Recognition of a Roseimaritima methyltransferase by a helical minibinder

The target is a methyltransferase from Roseimaritima, or possibly one domain of it. Its binding site brings together the N-terminal segment, the end of a helix with the loop that follows, and strand and loop residues near the C-terminus.

Target sequence: MPRIALQSIELPRHLTDRPIPGPIQQLLDESLRRTVAFHDRRESTDAEHFVASDHPLVYRTLDWIAETRLATGNRFIEWGCGFAVNACAAASLGWDVLAVEVEPKVVAEAAKMIAMWQQPVELLQGNFLPPNAERFSEDPYLPSLGHSAESIYAKLDMQIDDFDIIFAYPWPGEHRFIDELFAVTAAPGALLVTFLGPNEITVQQKMGRAFKR

Starting binder sequence: MELTKEQQIEVLQKLIKATIRIQFEYSKKYLEAEENGEDSDEYERIFNEAIDNVETLRDLLIEVVAELKR

The 70-residue binder meets this site with two helices. The first runs from target Arg69 and Thr72 past Pro188 to Gly208 and Arg209, while the second faces target Gln7, Gln205 and the stretch from Trp64 to Leu70. All structures and outcomes here are computed predictions, not measurements. Each variant is made by editing the running best, initially the starting binder, and is compared with it.

1. If the binder is edited by Phe47Tyr, it is predicted to bind more strongly. In the second helix, Phe47 rests against target Phe211, whereas the tyrosine only grazes target Gly208 and Arg209. Binder Leu31 also gains packing against target Ala210. The added hydroxyl may suit a partly exposed position, but the contacts do not clearly explain the gain. Tyr47 is carried forward.

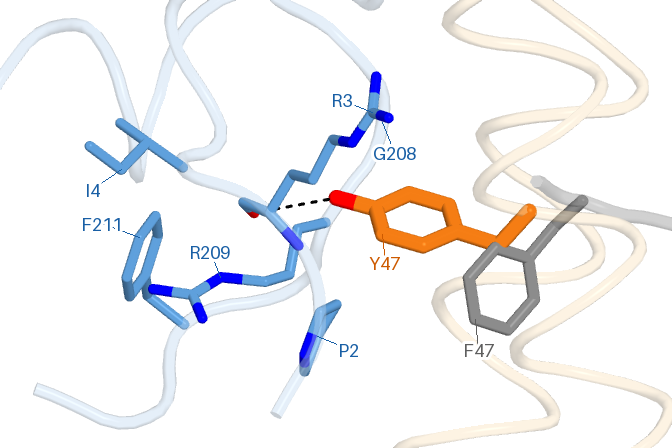
Phe47Tyr, with the old side chain in gray, the new one in orange, and target residues including Gly208, Arg209 and Phe211 in blue. Here and below, any dashes link polar atoms that lie close in one sampled model; only those that persist from model to model count as bonds in the text.

2. Tyr47Phe with Arg58Lys is flagged as probably far looser than the running best. Arg58, in the second helix, hydrogen-bonds to target Gln7 and Gln205 and lies against target Ile9 and Leu70. The variant cannot be placed reliably on the target, so its contacts are unknown. Lysine keeps the charge but lacks arginine's broad, planar set of hydrogen-bond donors, a plausible cost on top of undoing the previous gain. Neither edit is kept.

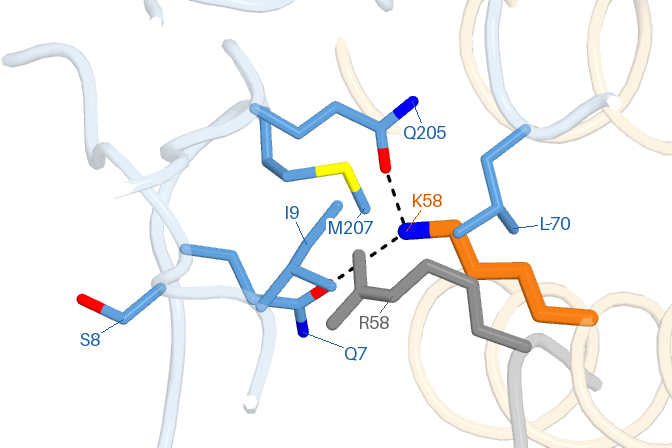
Arg58Lys, with target Gln7, Ile9, Leu70 and Gln205.

3. Asn48Asp and Val65Ala, applied together to the second helix, yield a tighter predicted binder. Asn48 has no persistent partner, and the aspartate merely brushes target Phe211. Val65 touches target Glu67 and Thr68, while alanine retains only Thr68. Binder Leu61 and Ile62 gain packing against target Leu70, so a smaller side chain may let the helix settle closer, although the edits' effects cannot be separated. Both are carried forward.

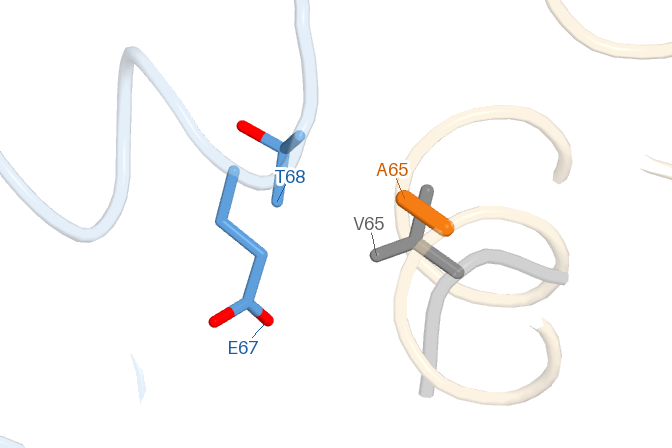
Val65Ala, with target Glu67 and Thr68.

4. If the binder is edited by Glu44Trp and Ile62Met, it is expected to bind less strongly. Glu44, in the second helix, skims target Met1 and Phe211, while tryptophan lies against target Ala210, Phe211 and Lys212. Met62 keeps isoleucine's partners, target Trp64, Thr68 and Leu70. Elsewhere, binder Tyr30 reaches target Ala210, but binder Arg58 stops packing against target Gln7. Added bulk may disturb the existing fit, and both edits are dropped.

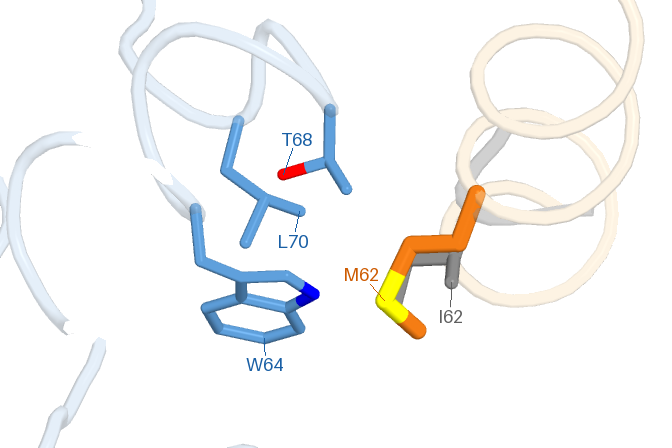
Ile62Met, with target Trp64, Thr68 and Leu70.

5. Arg58His is flagged as probably much looser than the running best. Histidine still contacts target Ile9 and Leu70 and hydrogen-bonds to target Gln205, but the bond to target Gln7 disappears. Binder Ile62 also loses target Leu70. This single edit shows that position 58 matters, presumably because a short, mostly neutral ring cannot bridge the glutamines as arginine does. Arg58 stays.

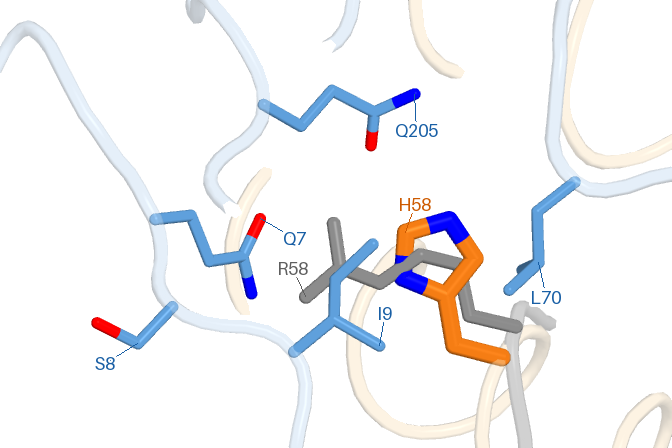
Arg58His, with target Gln7, Ile9, Leu70 and Gln205.

6. Ile9Met and Phe24Asp, applied to the first helix, yield a binder modelled as tighter. Methionine keeps isoleucine's contact with target Arg69 and adds target Thr68. Phe24 covers target Pro188 and Lys206 through Gly208. The aspartate keeps Gly208 and engages target Arg209 through a salt bridge and a hydrogen bond to its backbone. Binder Glu44 gains a salt bridge to target Lys212, while binder Glu6 loses its bridge to target Arg69. An acid plausibly suits this basic loop, but methionine's reach may also help. Both edits are carried forward.

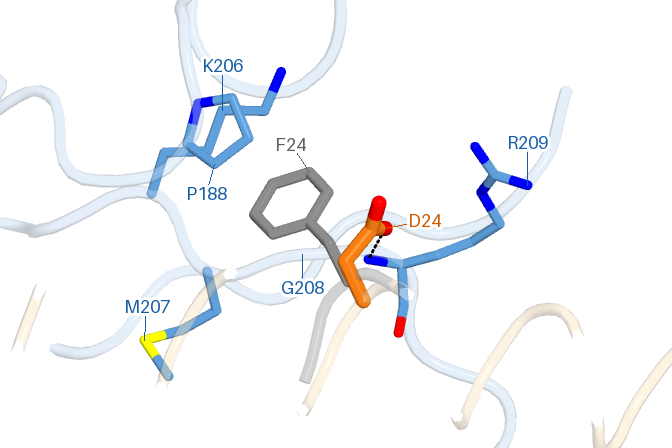
Phe24Asp, with target Pro188, Gly208 and Arg209.

7. If the binder is edited by Arg58Phe and Lys69Met, it is predicted to bind far less strongly. No dependable bound arrangement emerges. Phenylalanine cannot supply arginine's hydrogen bonds to target Gln7 and Gln205. Near the binder's C-terminus, methionine cannot replace the salt bridge from Lys69 to target Glu67, though it would relieve a possible repulsion from target Arg18. Variant 5 makes position 58 the likelier cause without clearing position 69. Neither edit is kept.

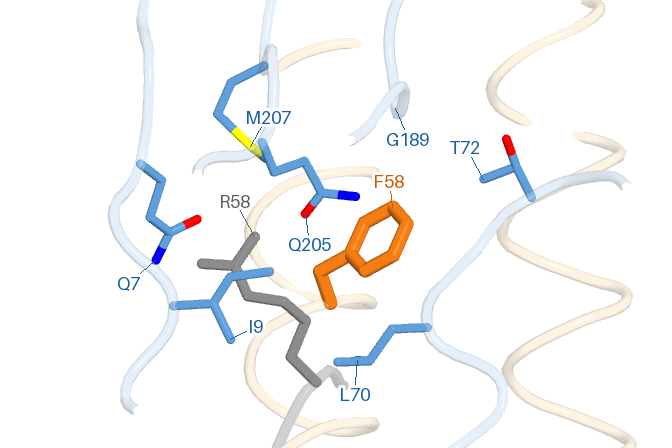
Arg58Phe, with target Gln7, Ile9, Leu70 and Gln205.

8. Ile62Asp is flagged as probably far looser than the running best. Isoleucine sits against target Trp64 and Leu70, but aspartate finds no lasting contact, and the binder shifts. Salt bridges form from binder Glu6 to target Arg69 and from binder Lys17 to target Asp164, while binder Gln13 loses its hold on the backbone of target Arg69. The likely problem is the cost of stripping water from a carboxylate beside a hydrophobic patch. Ile62 stays.

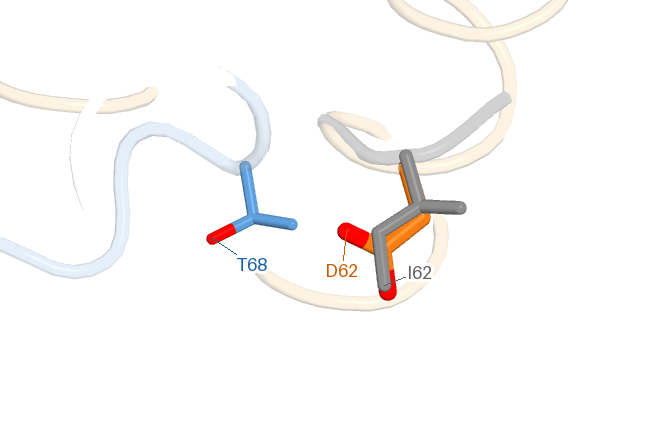
Ile62Asp, with the old binder laid onto the new pose and target Thr68 drawn.

9. Ile62Met and Ala65Ser, applied together, yield a looser predicted binder. Local partners are unchanged: target Trp64 and Leu70 for position 62, and target Thr68 for position 65. Farther away, binder Glu44 loses its packing and salt bridge with target Lys212. The contacts leave the cause unclear. Flexible Met62 is a suspect because it also appears in variant 4, but serine favors a helix less than alanine does. Both edits are dropped.

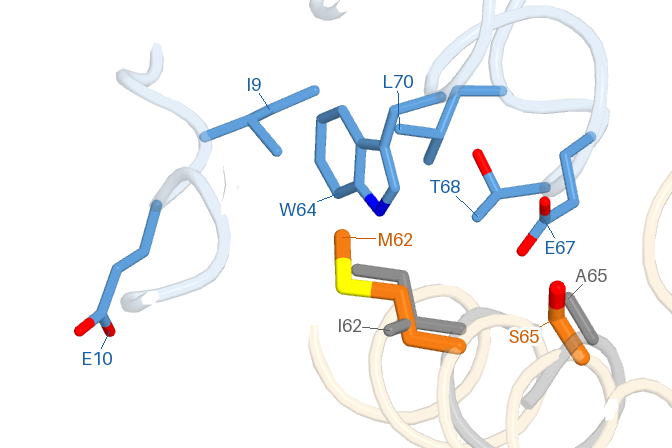
Ile62Met and Ala65Ser, with target Trp64, Glu67, Thr68 and Leu70.

10. If the binder is edited by Gln23Ala, it is computed to bind more strongly. In the first helix, glutamine hydrogen-bonds to the backbone of target Gly208 and Arg209, whereas alanine only just reaches target Met207. Binder Glu6 regains its salt bridge to target Arg69, and binder Tyr30 meets target Pro2. Less favorably, binder Lys28 approaches the like charge of target Arg209, and binder Glu44 loses target Lys212. Room for the loop to settle may be worth more than the lost hydrogen bonds. Ala23 is carried forward.

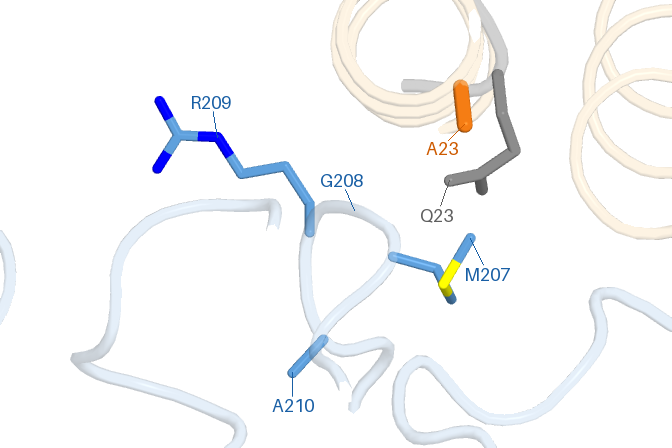
Gln23Ala, with target Met207, Gly208, Arg209 and Ala210.

11. Glu55Leu is flagged as probably indistinguishable from the running best. Both side chains, in the second helix, make only glancing contact with target Gln7. Binder Arg58 exchanges its hydrogen bond to Gln7 for one to the backbone of target Ser8, and binder Asp24 and Tyr47 gain some packing. Position 55 seems too peripheral for this change in chemistry to matter. Glu55 stays.

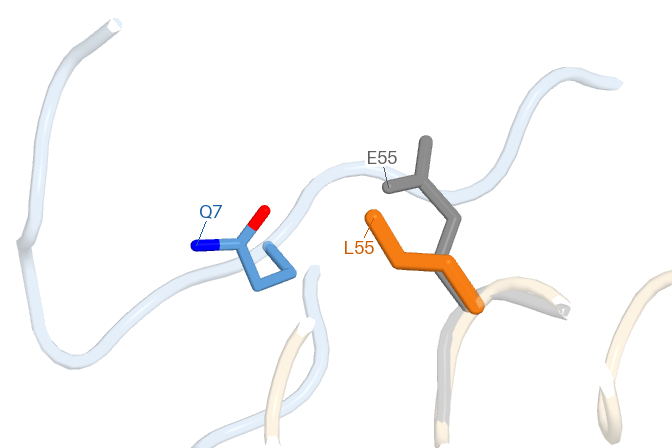
Glu55Leu, with target Gln7.

12. Asp48Asn and Ala65Leu, applied together, yield a binder expected to be looser. Asp48 has no stable partner, while asparagine lies against target Arg3 and hydrogen-bonds to its backbone. Leucine adds target Glu67 to alanine's contact with target Thr68. In the other helix, however, binder Met9 loses target Arg69 and binder Lys17 loses target Thr72. Bulk at position 65 may lever the binder away, in keeping with variant 3, but both variants also change position 48. Neither edit is kept.

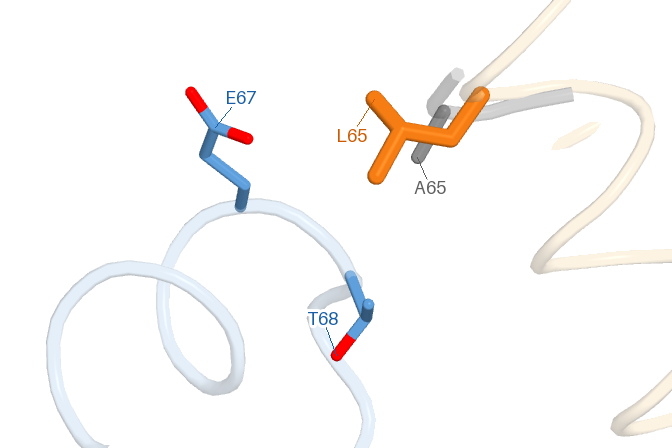
Ala65Leu, with target Glu67 and Thr68.

13. If the binder is edited by Gln13Asp, it is predicted to bind less strongly. Gln13, in the first helix, lies along target Arg69 and hydrogen-bonds to its backbone. Aspartate scarcely reaches that residue despite their opposite charges. Binder Tyr30 and Leu61 also lose packing against target Phe211 and Thr68, respectively. Glutamine's length and hydrogen-bond-donating amide appear more useful here than a negative charge. Gln13 stays.

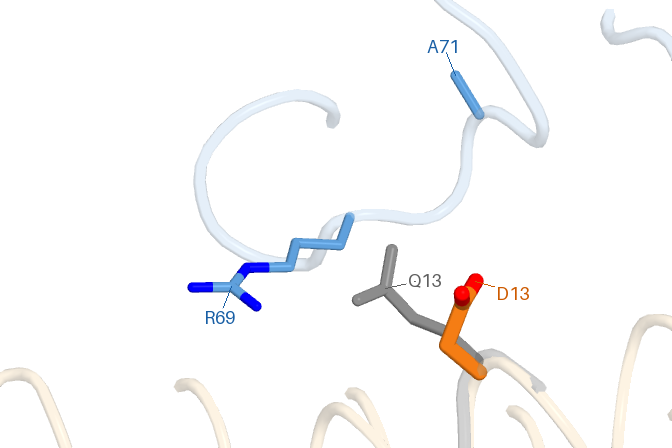
Gln13Asp, with target Arg69 and Ala71.

14. Glu44Val is flagged as probably binding about as well as the running best. Glutamate rests against target Met1, and valine makes no consistent contact. Chain ends are often mobile, which may explain why giving up this contact costs so little. The edit is not adopted.

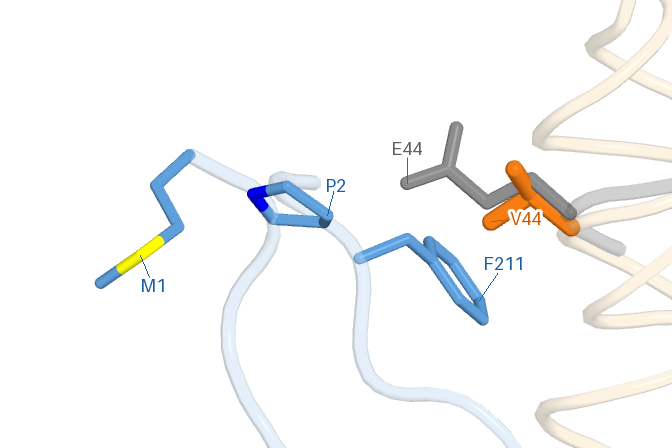
Glu44Val, with target Met1, Pro2 and Phe211.

15. Ile62Val, applied to this binder, yields predicted binding equivalent to the running best. Valine retains isoleucine's contacts with target Trp64 and Thr68. Although one carbon smaller, it is likewise hydrophobic and beta-branched, a combination that neither aspartate nor methionine offers and that seems to suit this patch. The running best keeps Ile62.

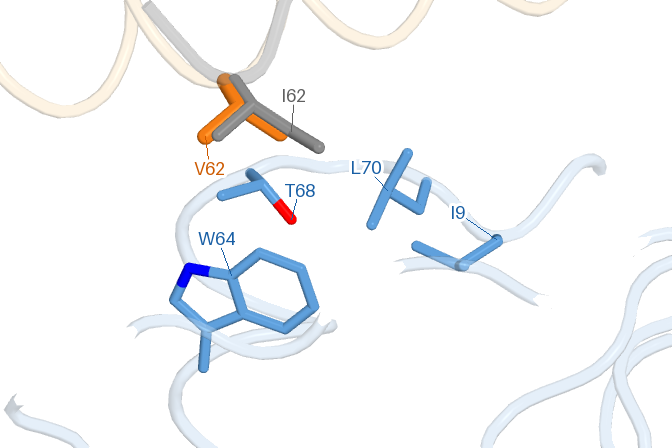
Ile62Val, with target Ile9, Trp64, Thr68 and Leu70.

16. If the binder is edited by Glu44Asp, it is expected to bind about as strongly. The shorter acid trades contact with target Met1 for a salt bridge to target Arg3. Binder Asp48 also pairs with that arginine, and binder Tyr30 and Tyr47 settle against it, with Tyr30 leaving target Pro2. Exposed salt bridges compete with water, which may be why the rearrangement brings no clear gain. Glu44 stays.

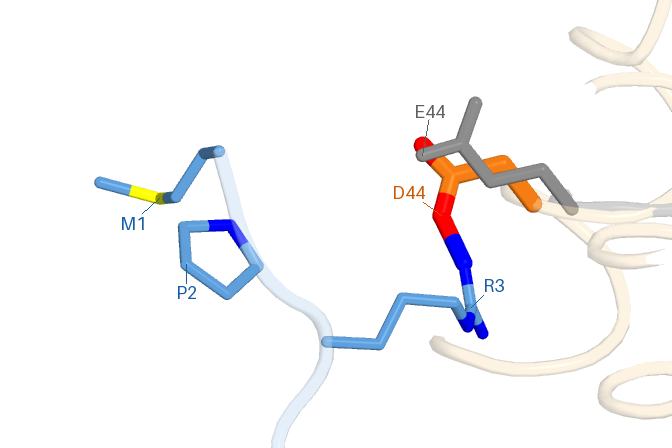
Glu44Asp, with target Met1, Pro2 and Arg3.

The best design overall is variant 10, which carries Ile9Met, Gln23Ala, Phe24Asp, Phe47Tyr, Asn48Asp and Val65Ala. It is predicted to bind far better than the starting design, and its interface is modelled with confidence.

Final binder sequence: MELTKEQQMEVLQKLIKATIRIADEYSKKYLEAEENGEDSDEYERIYDEAIDNVETLRDLLIEVAAELKR

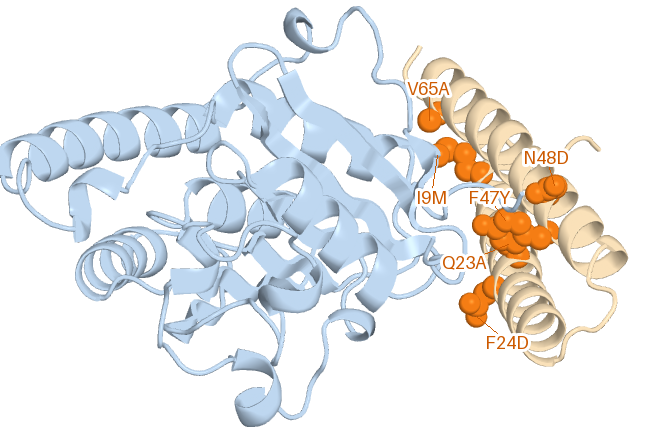
The whole final complex, with the target in pale blue, the binder in pale orange, and side chains that differ from the start as orange spheres.

On the binder's second helix, the predictions favor arginine at position 58, spanning target Gln7 and Gln205 while lying across target Ile9 and Leu70. They favor isoleucine or valine at position 62, against target Trp64 and Thr68, and tyrosine over phenylalanine at position 47. Small Ala65 is favored in company with Asp48. Binder Ile51 and Val54 cover target Met207, though neither is tested by an edit.

On the first helix, the predictions favor Gln13 for reaching the backbone of target Arg69, and a small residue at position 23 beside the target's C-terminal loop. Met9 and Asp24 are favored as a pair, although in the final model Asp24 rests on target Pro188 and no longer forms its salt bridge. Binder Lys17 and Ile20, also untested, meet target Thr72 and Pro188, respectively.

The predictions most strongly disfavor replacing binder Arg58 or putting an acid at position 62. Aspartate at 13 is also unfavorable, as, less certainly, are methionine at 62 and bulk at 65. Single edits at the peripheral positions 44 and 55 change little. Overall, this target appears to reward a close fit at the central positions more than extra contacts around the rim.